User: The target is an oxidoreductase C-terminal domain-containing protein from Actinomycetes, possibly just one domain of it.
Target sequence: MPWFWSDQFDLKLQIAGLWTGHDYYVVRGVPERESFSVLYYRDDDLMAVASVNAPSDYMVVRKALTQESTIRAEDARDVSVSLRELIRPLPGNVRRRRRRP
Starting minibinder, 66 residues: QSRKELRKEFLEITTFVLKSGSPKMMEAFINFLSSRGGGHGGSDEDLTAAEIRELRRIMKRIAAQQ

Structure prediction before any mutation:
């Protein structure tokens, strides 16, 4: 899993996952308050995170990406709930779904 | 240009890039920050005014191509 981080001024930028190919994102937090995360999704699959001064969000999403777990996009929008409490295992049945020619 | 103003400019550029939906813009942003040394992670010196101007120019150029 690719990752990148940089400290600029007092801004901690942390990015993990494969953000290329996402079709939507969720912003968690308030950029104007200089602490937020962007979670990137494709077909409702969590693919990546980019966090600014939000190391807890970054670590939770990074863990989810490495452990076949996810966080539902609709749940991630609610900053009143810790992302740690929102981690869910990937459903086993989803990986057995058959495509059609 | 003050450190506080440079910090604000960098945050604005970062927010724009992260919410752009543009793989090309994100890749150029990461490459720019990585090219200053330090590899994929580690300690970075603060961006200078000249570097922030260059970063903004690159982001504007990519945005105009879309």
């Amino acid at each position: 899993m690719p990752w990148f981080w940089s400290d600029q001024f007092d801004l901690k930028l942390q990015i993990a996952g494969l953000w290329t190919g996402h079709d939507y994102y969720v912003v968690r937090g308030v950029p104007e308050r200089e602490s937020f995360s962007v979670l990137y999704y494709r077909d409702d699959d969590l693919m990546a995170v980019a966090s600014v001064n939000a190391p807890s969000d970054y670590m939770v999403v990074r863990k989810a990406l490495t452990q076949e777990s996810t966080i539902r996009a609709e749940d991630a929008r609610d900053v009143s709930v810790s992302l740690r409490e929102l981690i869910r295992p990937l459903p086993g049945n989803v990986r057995r779904r058959r495509r059609r020619p | 240009q003050s450190r506080k103003e440079l910090r604000k400019e960098f945050l604005e550029i970062t927010t724009f890039v992260l919410k752009s939906g543009s793989p090309k813009m994100m890749e150029a942003f990461i490459n720019f920050l990585s090219s200053r040394g330090g590899g994929h992670g580690g300690s970075d010196e603060d961006l200078t005014a000249a570097e922030i101007r260059e970063l903004r120019r690159i982001m504007k150029r990519i945005a105009a191509q879309q």
What does the site look like?

Advisor: Target strands present W3 through Q8 and hydrophobic residues such as L13, I15, F36 and V38, while loops supply F9, D10, W19 and E34. The binder meets them with three helices and a long loop. All structures and outcomes here come from computation, not experiment.

User: The first trial is K19L/G41R/D46E. Binder K19, in helix 1, lies against target Y25 and V27; in the long loop, G41 grazes target W5 and D46 contacts target F9. Is it predicted to bind less well than the starting design?

Advisor: No, better binding is predicted, and this becomes the incumbent, the best design so far. L19 keeps a backbone hydrogen bond to target Y25 and trades V27 for V38. R41 rests on target W5, and E46 stays against F9, minus a hydrogen bond. Added nonpolar contact may help, but the mutations share the credit.

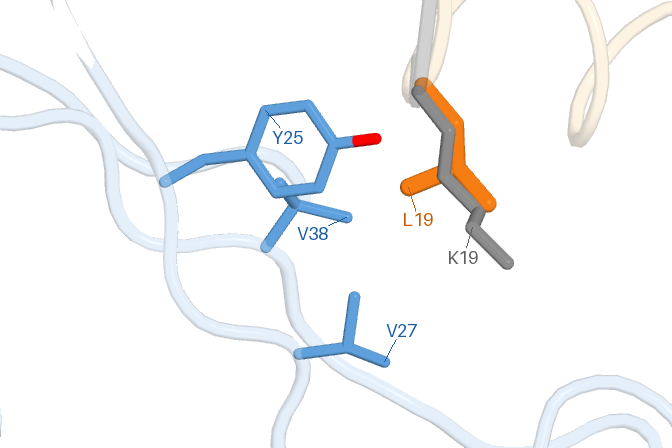
K19L beside target Y25, V27 and V38, with the old side chain gray, the new one orange and target residues blue. Here and below, any dashes link polar atoms that lie close in one sampled model; some don't hold up in repeat predictions, and the text doesn't count them.

User: Next is R3L/L11R/I30N. Binder R3 touches target F9, binder L11 meets target L11 and E34, and I30 in helix 2 covers target F4, I15 and W19. Which is expected to bind more tightly, variant or incumbent?

Advisor: The incumbent, by prediction. R11 forms a salt bridge with target E34, but L3 hardly reaches F9 and N30 loses I15. A polar amide probably suits that hydrophobic patch poorly.

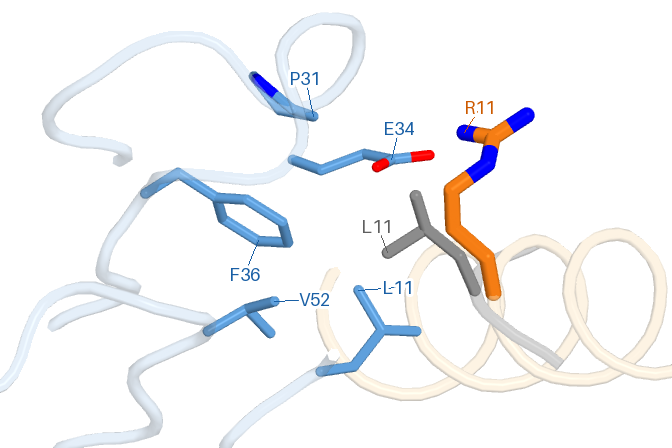
L11R near target L11, E34 and F36.

User: In R36A/L47F/I52L, binder R36 brushes target Q8, L47 rests on it with a backbone hydrogen bond, and I52 in helix 3 touches target F9. Would this strengthen the predicted grip?

Advisor: No, the modelled grip weakens. F47 keeps target Q8, but A36 and L52 make no lasting contact, and binder H40 leaves target W3 and W5. The loop may be less well seated.

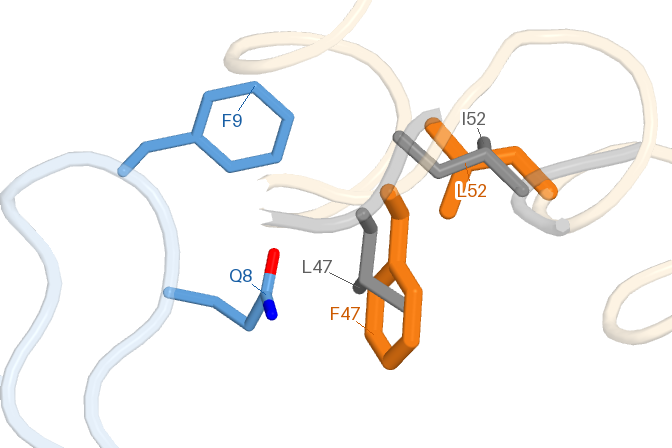
L47F and I52L by target Q8 and F9.

User: F10T/E46I/L47G changes binder residues lying against target Q8 and F9: F10 touches both, E46 the latter, L47 the former. How does its computed affinity compare?

Advisor: It is predicted to fall far short. T10 and I46 contact only target Q8, G47 detaches, and the loop loses backbone hydrogen bonds to target W5 and Q8. Smaller side chains and a flexible glycine plausibly loosen this region.

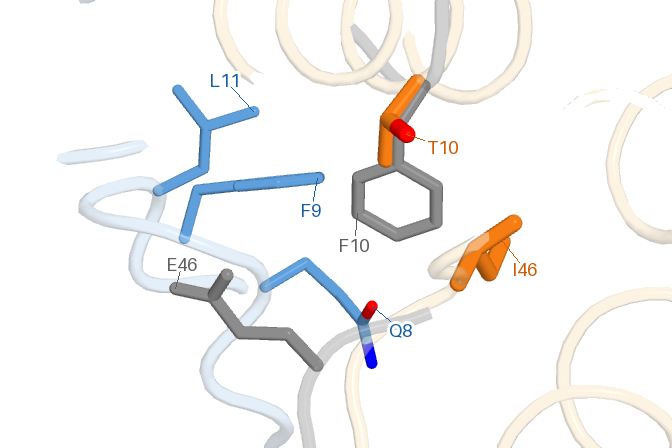
F10T and E46I near target Q8, F9 and L11.

User: Binder L6 and E46 lean on target F9, and R41 on target W5. Should L6F/R41Q/E46G be avoided?

Advisor: Yes, computed binding drops sharply. F6 still meets target F9, but Q41 and G46 only skim the surface, and loop hydrogen bonds to target W3, W5 and Q8 disappear. A loosened loop is again the likely cause.

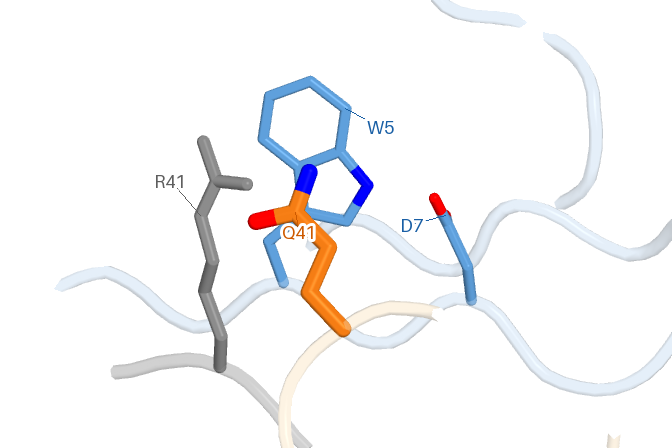
R41Q near target W5 and D7, with the old binder laid onto the new pose.

User: For S34I/G37S/E45K, binder S34 touches target F4, G37 has no stable contact, and E45 makes a backbone hydrogen bond to target Q8. Which direction does modelled binding move?

Advisor: Upward in the predictions, making this the new incumbent. The mutated positions keep the same partners, while binder R41 gains hydrogen bonds to the backbone of target W3 and W5. Isoleucine may suit the F4 ring better than serine, though no mutation is isolated.

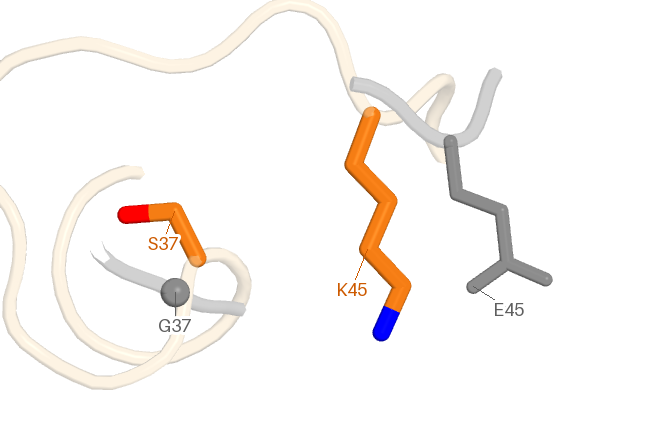
E45K and G37S, with no target residue close enough to be drawn.

User: L6M/T15V/L18E alters helix 1, where L6 touches target F9, T15 target F36, and L18 target F36 and A50. Is this variant expected to bind less well?

Advisor: No, comparable binding is predicted, so the incumbent stays. M6 keeps target F9 and V15 adds P31. E18 loses target F36 but retains A50 and a backbone hydrogen bond to Y40. Gains and losses may cancel.

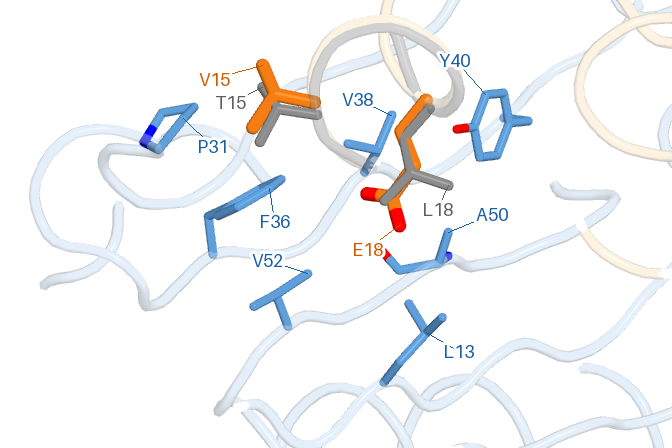
L18E and T15V near target P31, F36, Y40 and A50.

User: In R7W/T14D/I30V, binder R7 forms salt bridges with target D10 and E34, T14 touches target L13, and I30 covers target F4, I15 and W19. Which design is predicted to bind more tightly?

Advisor: The incumbent, by a wide predicted margin. W7 lies against the acidic pair without salt bridges, D14 scarcely meets target L13, and V30 reaches only F4. Thinner hydrophobic packing and a carboxylate near nonpolar residues probably both cost.

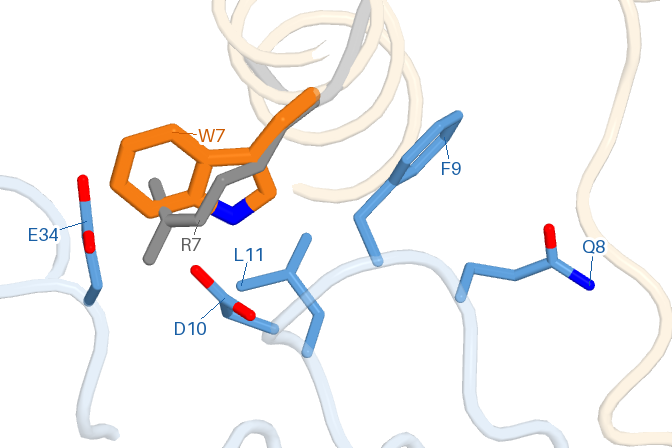
R7W beside target F9, D10, L11 and E34.

User: Binder E27 grazes target W19, L33 rests on target F4, and K45 bonds through its backbone to target Q8. Would E27D/L33K/K45Q strengthen the computed grip?

Advisor: No, modelled binding stays roughly level, and the incumbent remains. D27 hydrogen-bonds to target W19, and K33 to S6 and Q8 while still covering F4. Q45 loses its bond, perhaps offsetting those gains.

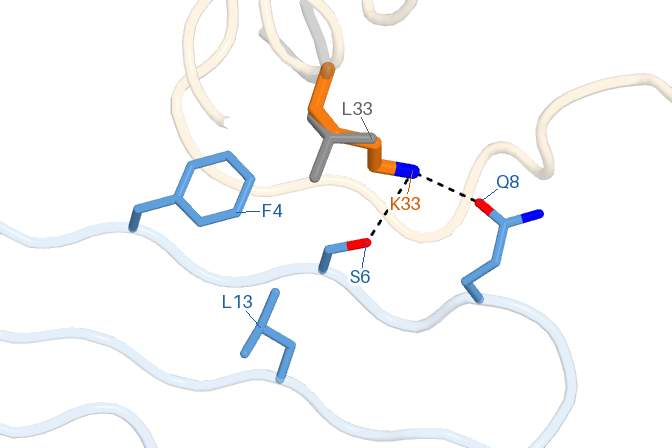
L33K with target F4, S6 and Q8.

User: For L6F/F10L/G21R, binder L6 touches target F9, F10 touches target Q8, and G21, in the loop after helix 1, brushes target H22 and Y25. How does the expected affinity compare?

Advisor: It falls short in the predictions. R21 gains target Y25 and a hydrogen bond to the D23 backbone, and L10 meets Q8 and F9. However, F6 drifts from target F9 and binder E46 loses its hydrogen bond there, which may outweigh the gains.

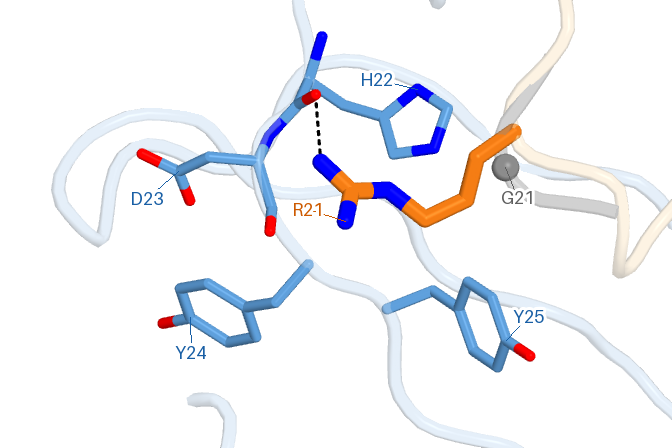
G21R near target H22, D23 and Y25.

User: Binder E9 has no lasting contact, R41 holds target W3 and W5, and E46 hydrogen-bonds to the backbone of target F9. Should E9Y/R41G/E46D be avoided?

Advisor: Yes, expected binding drops. Y9 adds no contact and D46 preserves the bond. G41 nearly lets go, and binder S43 loses its backbone pairing with target W5 and D7, suggesting that arginine helps seat the loop.

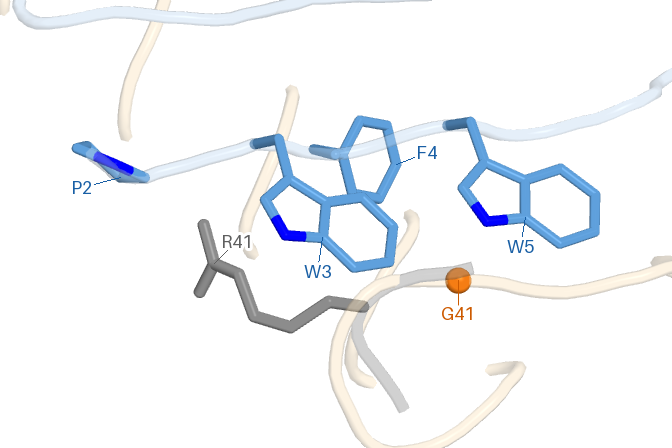
R41G beside target W3, F4 and W5.

User: In R3S/I30L/L33R, binder R3 touches target F9, I30 and L33 share target F4, and I30 also reaches I15 and W19. Which way does predicted binding move?

Advisor: Downward, as modelled. R33 keeps target F4 and hydrogen-bonds to S6, but S3 detaches and L30 misses I15. Isoleucine's shape may matter at position 30, beyond its hydrophobicity.

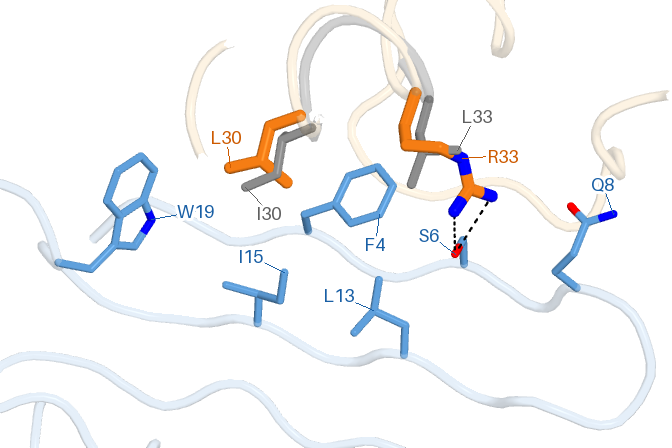
I30L and L33R near target F4, S6, I15 and W19.

User: Binder P23 touches target T20, L33 target F4, and G42 grazes target W5. Is P23R/L33D/G42S predicted to bind less well?

Advisor: Yes, the predicted binding is much weaker. R23 and D33 keep their partners, but S42 loses contact, and binder R41 and S43 lose backbone bonds to target W5. The loop may need glycine's flexibility at 42, and a short carboxylate may suit target F4 poorly.

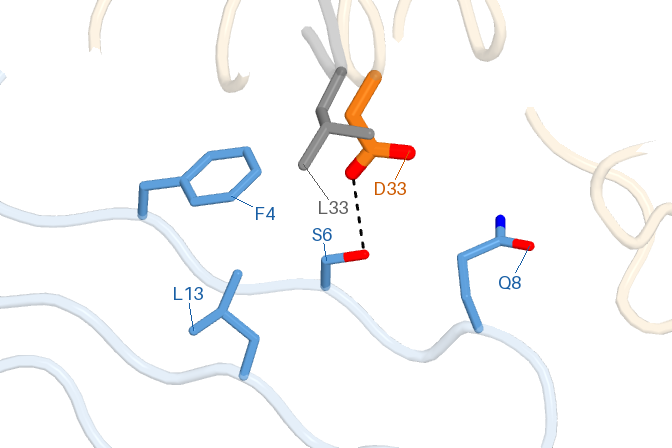
L33D near target F4, S6 and Q8.

User: R7L/P23S/E46F replaces binder R7, paired with target D10 and E34; P23, against target T20; and E46, bonded to target F9. Which design is expected to bind more tightly?

Advisor: The incumbent is predicted to. L7 keeps some packing without salt bridges, S23 only skims the surface, and F46 rests on target Q8 and F9 without a hydrogen bond. These losses may add up.

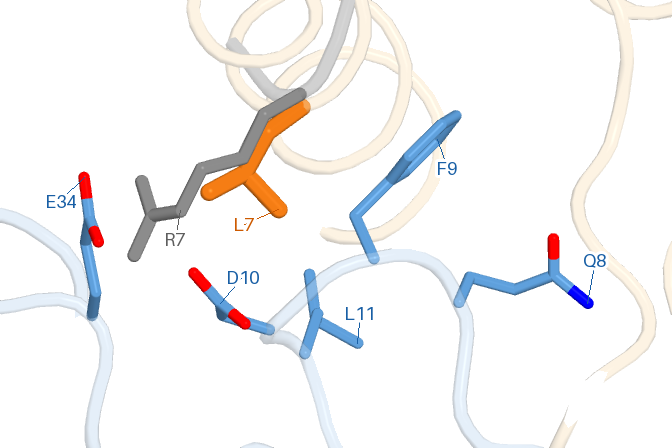
R7L beside target F9, D10, L11 and E34.

User: R7E/L18F/E46T also changes binder R7 and E46, along with L18, which lies on target F36 and A50. Would it strengthen the modelled grip?

Advisor: No, computed binding is about unchanged, and the incumbent holds. E7 puts like charge near target D10 and E34, though it bonds to the D10 backbone, and T46 keeps only packing on F9. F18 spreads onto target I15, S51 and V52, possibly compensating. The salt bridges thus appear dispensable in this combination.

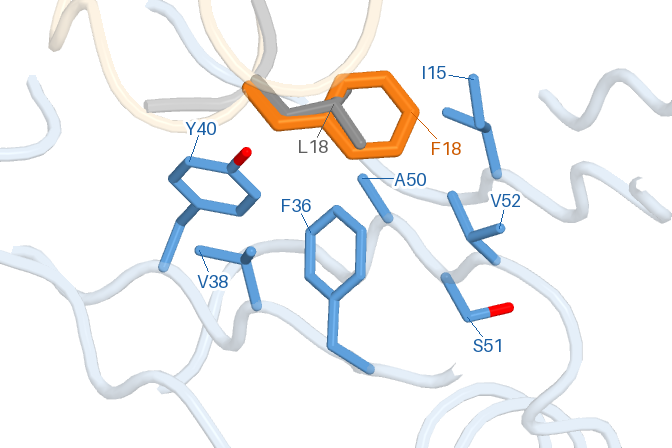
L18F among target I15, F36, A50, S51 and V52.

User: In R3E/L18Y/L47F, binder R3 touches target F9, L18 target F36 and A50, and L47 bonds through its backbone to target Q8. How does the predicted affinity compare?

Advisor: It is expected to fall short. E3 keeps target F9, and Y18 packs broadly and hydrogen-bonds to the S51 backbone. F47 loses its bond to target Q8, however, and binder R41 its bond to W5. Extra contact at 18 apparently cannot cover losses elsewhere.

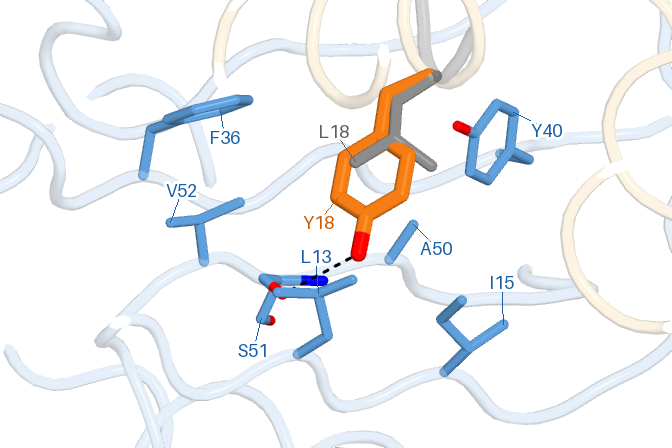
L18Y among target I15, F36, A50, S51 and V52.

User: Binder T14 touches target L13, R41 holds target W3 and W5, and E46 contacts target F9. Should T14V/R41G/E46D be avoided?

Advisor: Yes, predicted binding drops. V14 hardly reaches target L13, and D46 keeps F9. With G41, the loop again loses backbone bonds to target W5 and D7, and here Q8 too, which probably contributes.

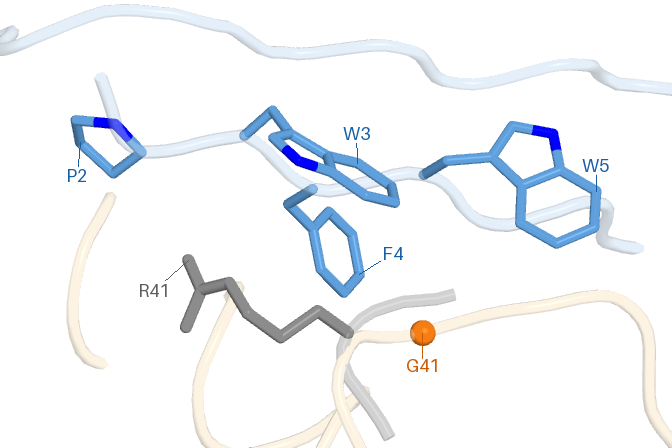
R41G near target W3, F4 and W5.

User: L19K/R41G/E46D restores starting residues where binder L19 meets target Y25 and V38, R41 meets W3 and W5, and E46 meets F9. Which direction does computed binding move?

Advisor: Downward in the model. K19 trades target V38 for V27, and D46 keeps F9. G41 retains a backbone bond to target W5 but loses W3, and binder S43 again comes unpaired. The original trio of mutations thus still seems useful as a set.

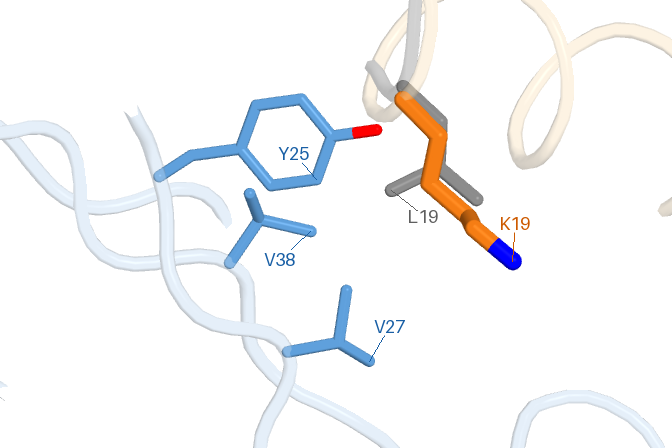
L19K beside target Y25, V27 and V38.

User: For F10S/L19S/I34L, binder F10 touches target Q8, L19 target Y25 and V38, and I34 target F4. Is this variant expected to bind less well?

Advisor: Yes, the predicted binding is weaker. L34 keeps target F4, but S10 pulls back from Q8 and S19 loses V38. The serines probably leave too little surface to pack.

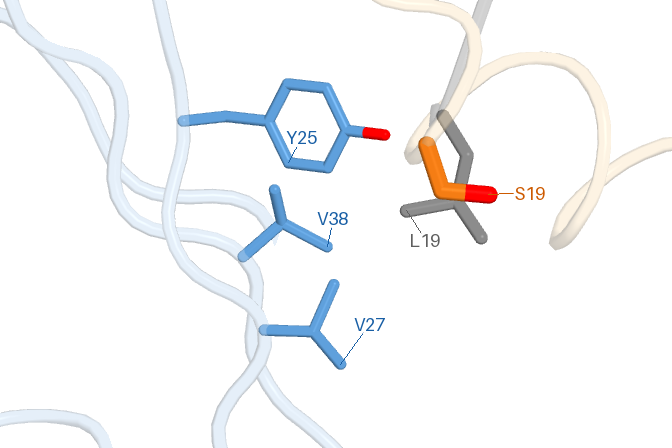
L19S beside target Y25, V27 and V38.

User: Which design is best overall?

Advisor: The one from the sixth trial, carrying K19L/S34I/G37S/G41R/E45K/D46E. It is predicted to bind better than the start, with a confidently modelled interface.
Final sequence: QSRKELRKEFLEITTFVLLSGSPKMMEAFINFLISRSGGHRGSDKELTAAEIRELRRIMKRIAAQQ

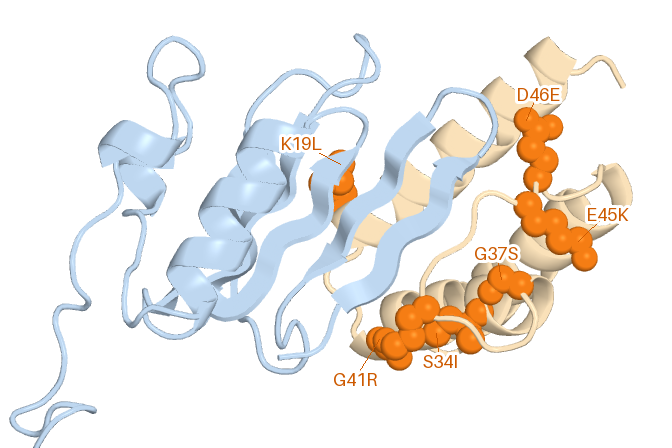
The final complex, with the target pale blue, the binder pale orange and side chains that differ from the start as orange spheres.

User: What does this target want from a binder?

Advisor: Mutations always come in groups, so single-position preferences are inferences. The predictions favor a binder loop, residues 41 to 47, that hydrogen-bonds along target W3 to F9, with arginine at 41, glycine at 42, glutamate at 46 and leucine at 47. They also favor hydrophobic packing: binder I30 on target F4, I15 and W19, I34 on F4, L19 on Y25 and V38, and F10 on Q8, with R3, L6 and I52 around F9.

Binder R7 complements target D10 and E34, though glutamate there is tolerated in one combination. Position 18 can accommodate glutamate or phenylalanine, and position 33 lysine, without an overall predicted gain. The predictions argue against glycine at 41, 46 or 47, small polar residues at 10 or 19, aspartate at 14 or 33, replacing I30, and gaining contacts elsewhere at the expense of the loop's backbone bonds.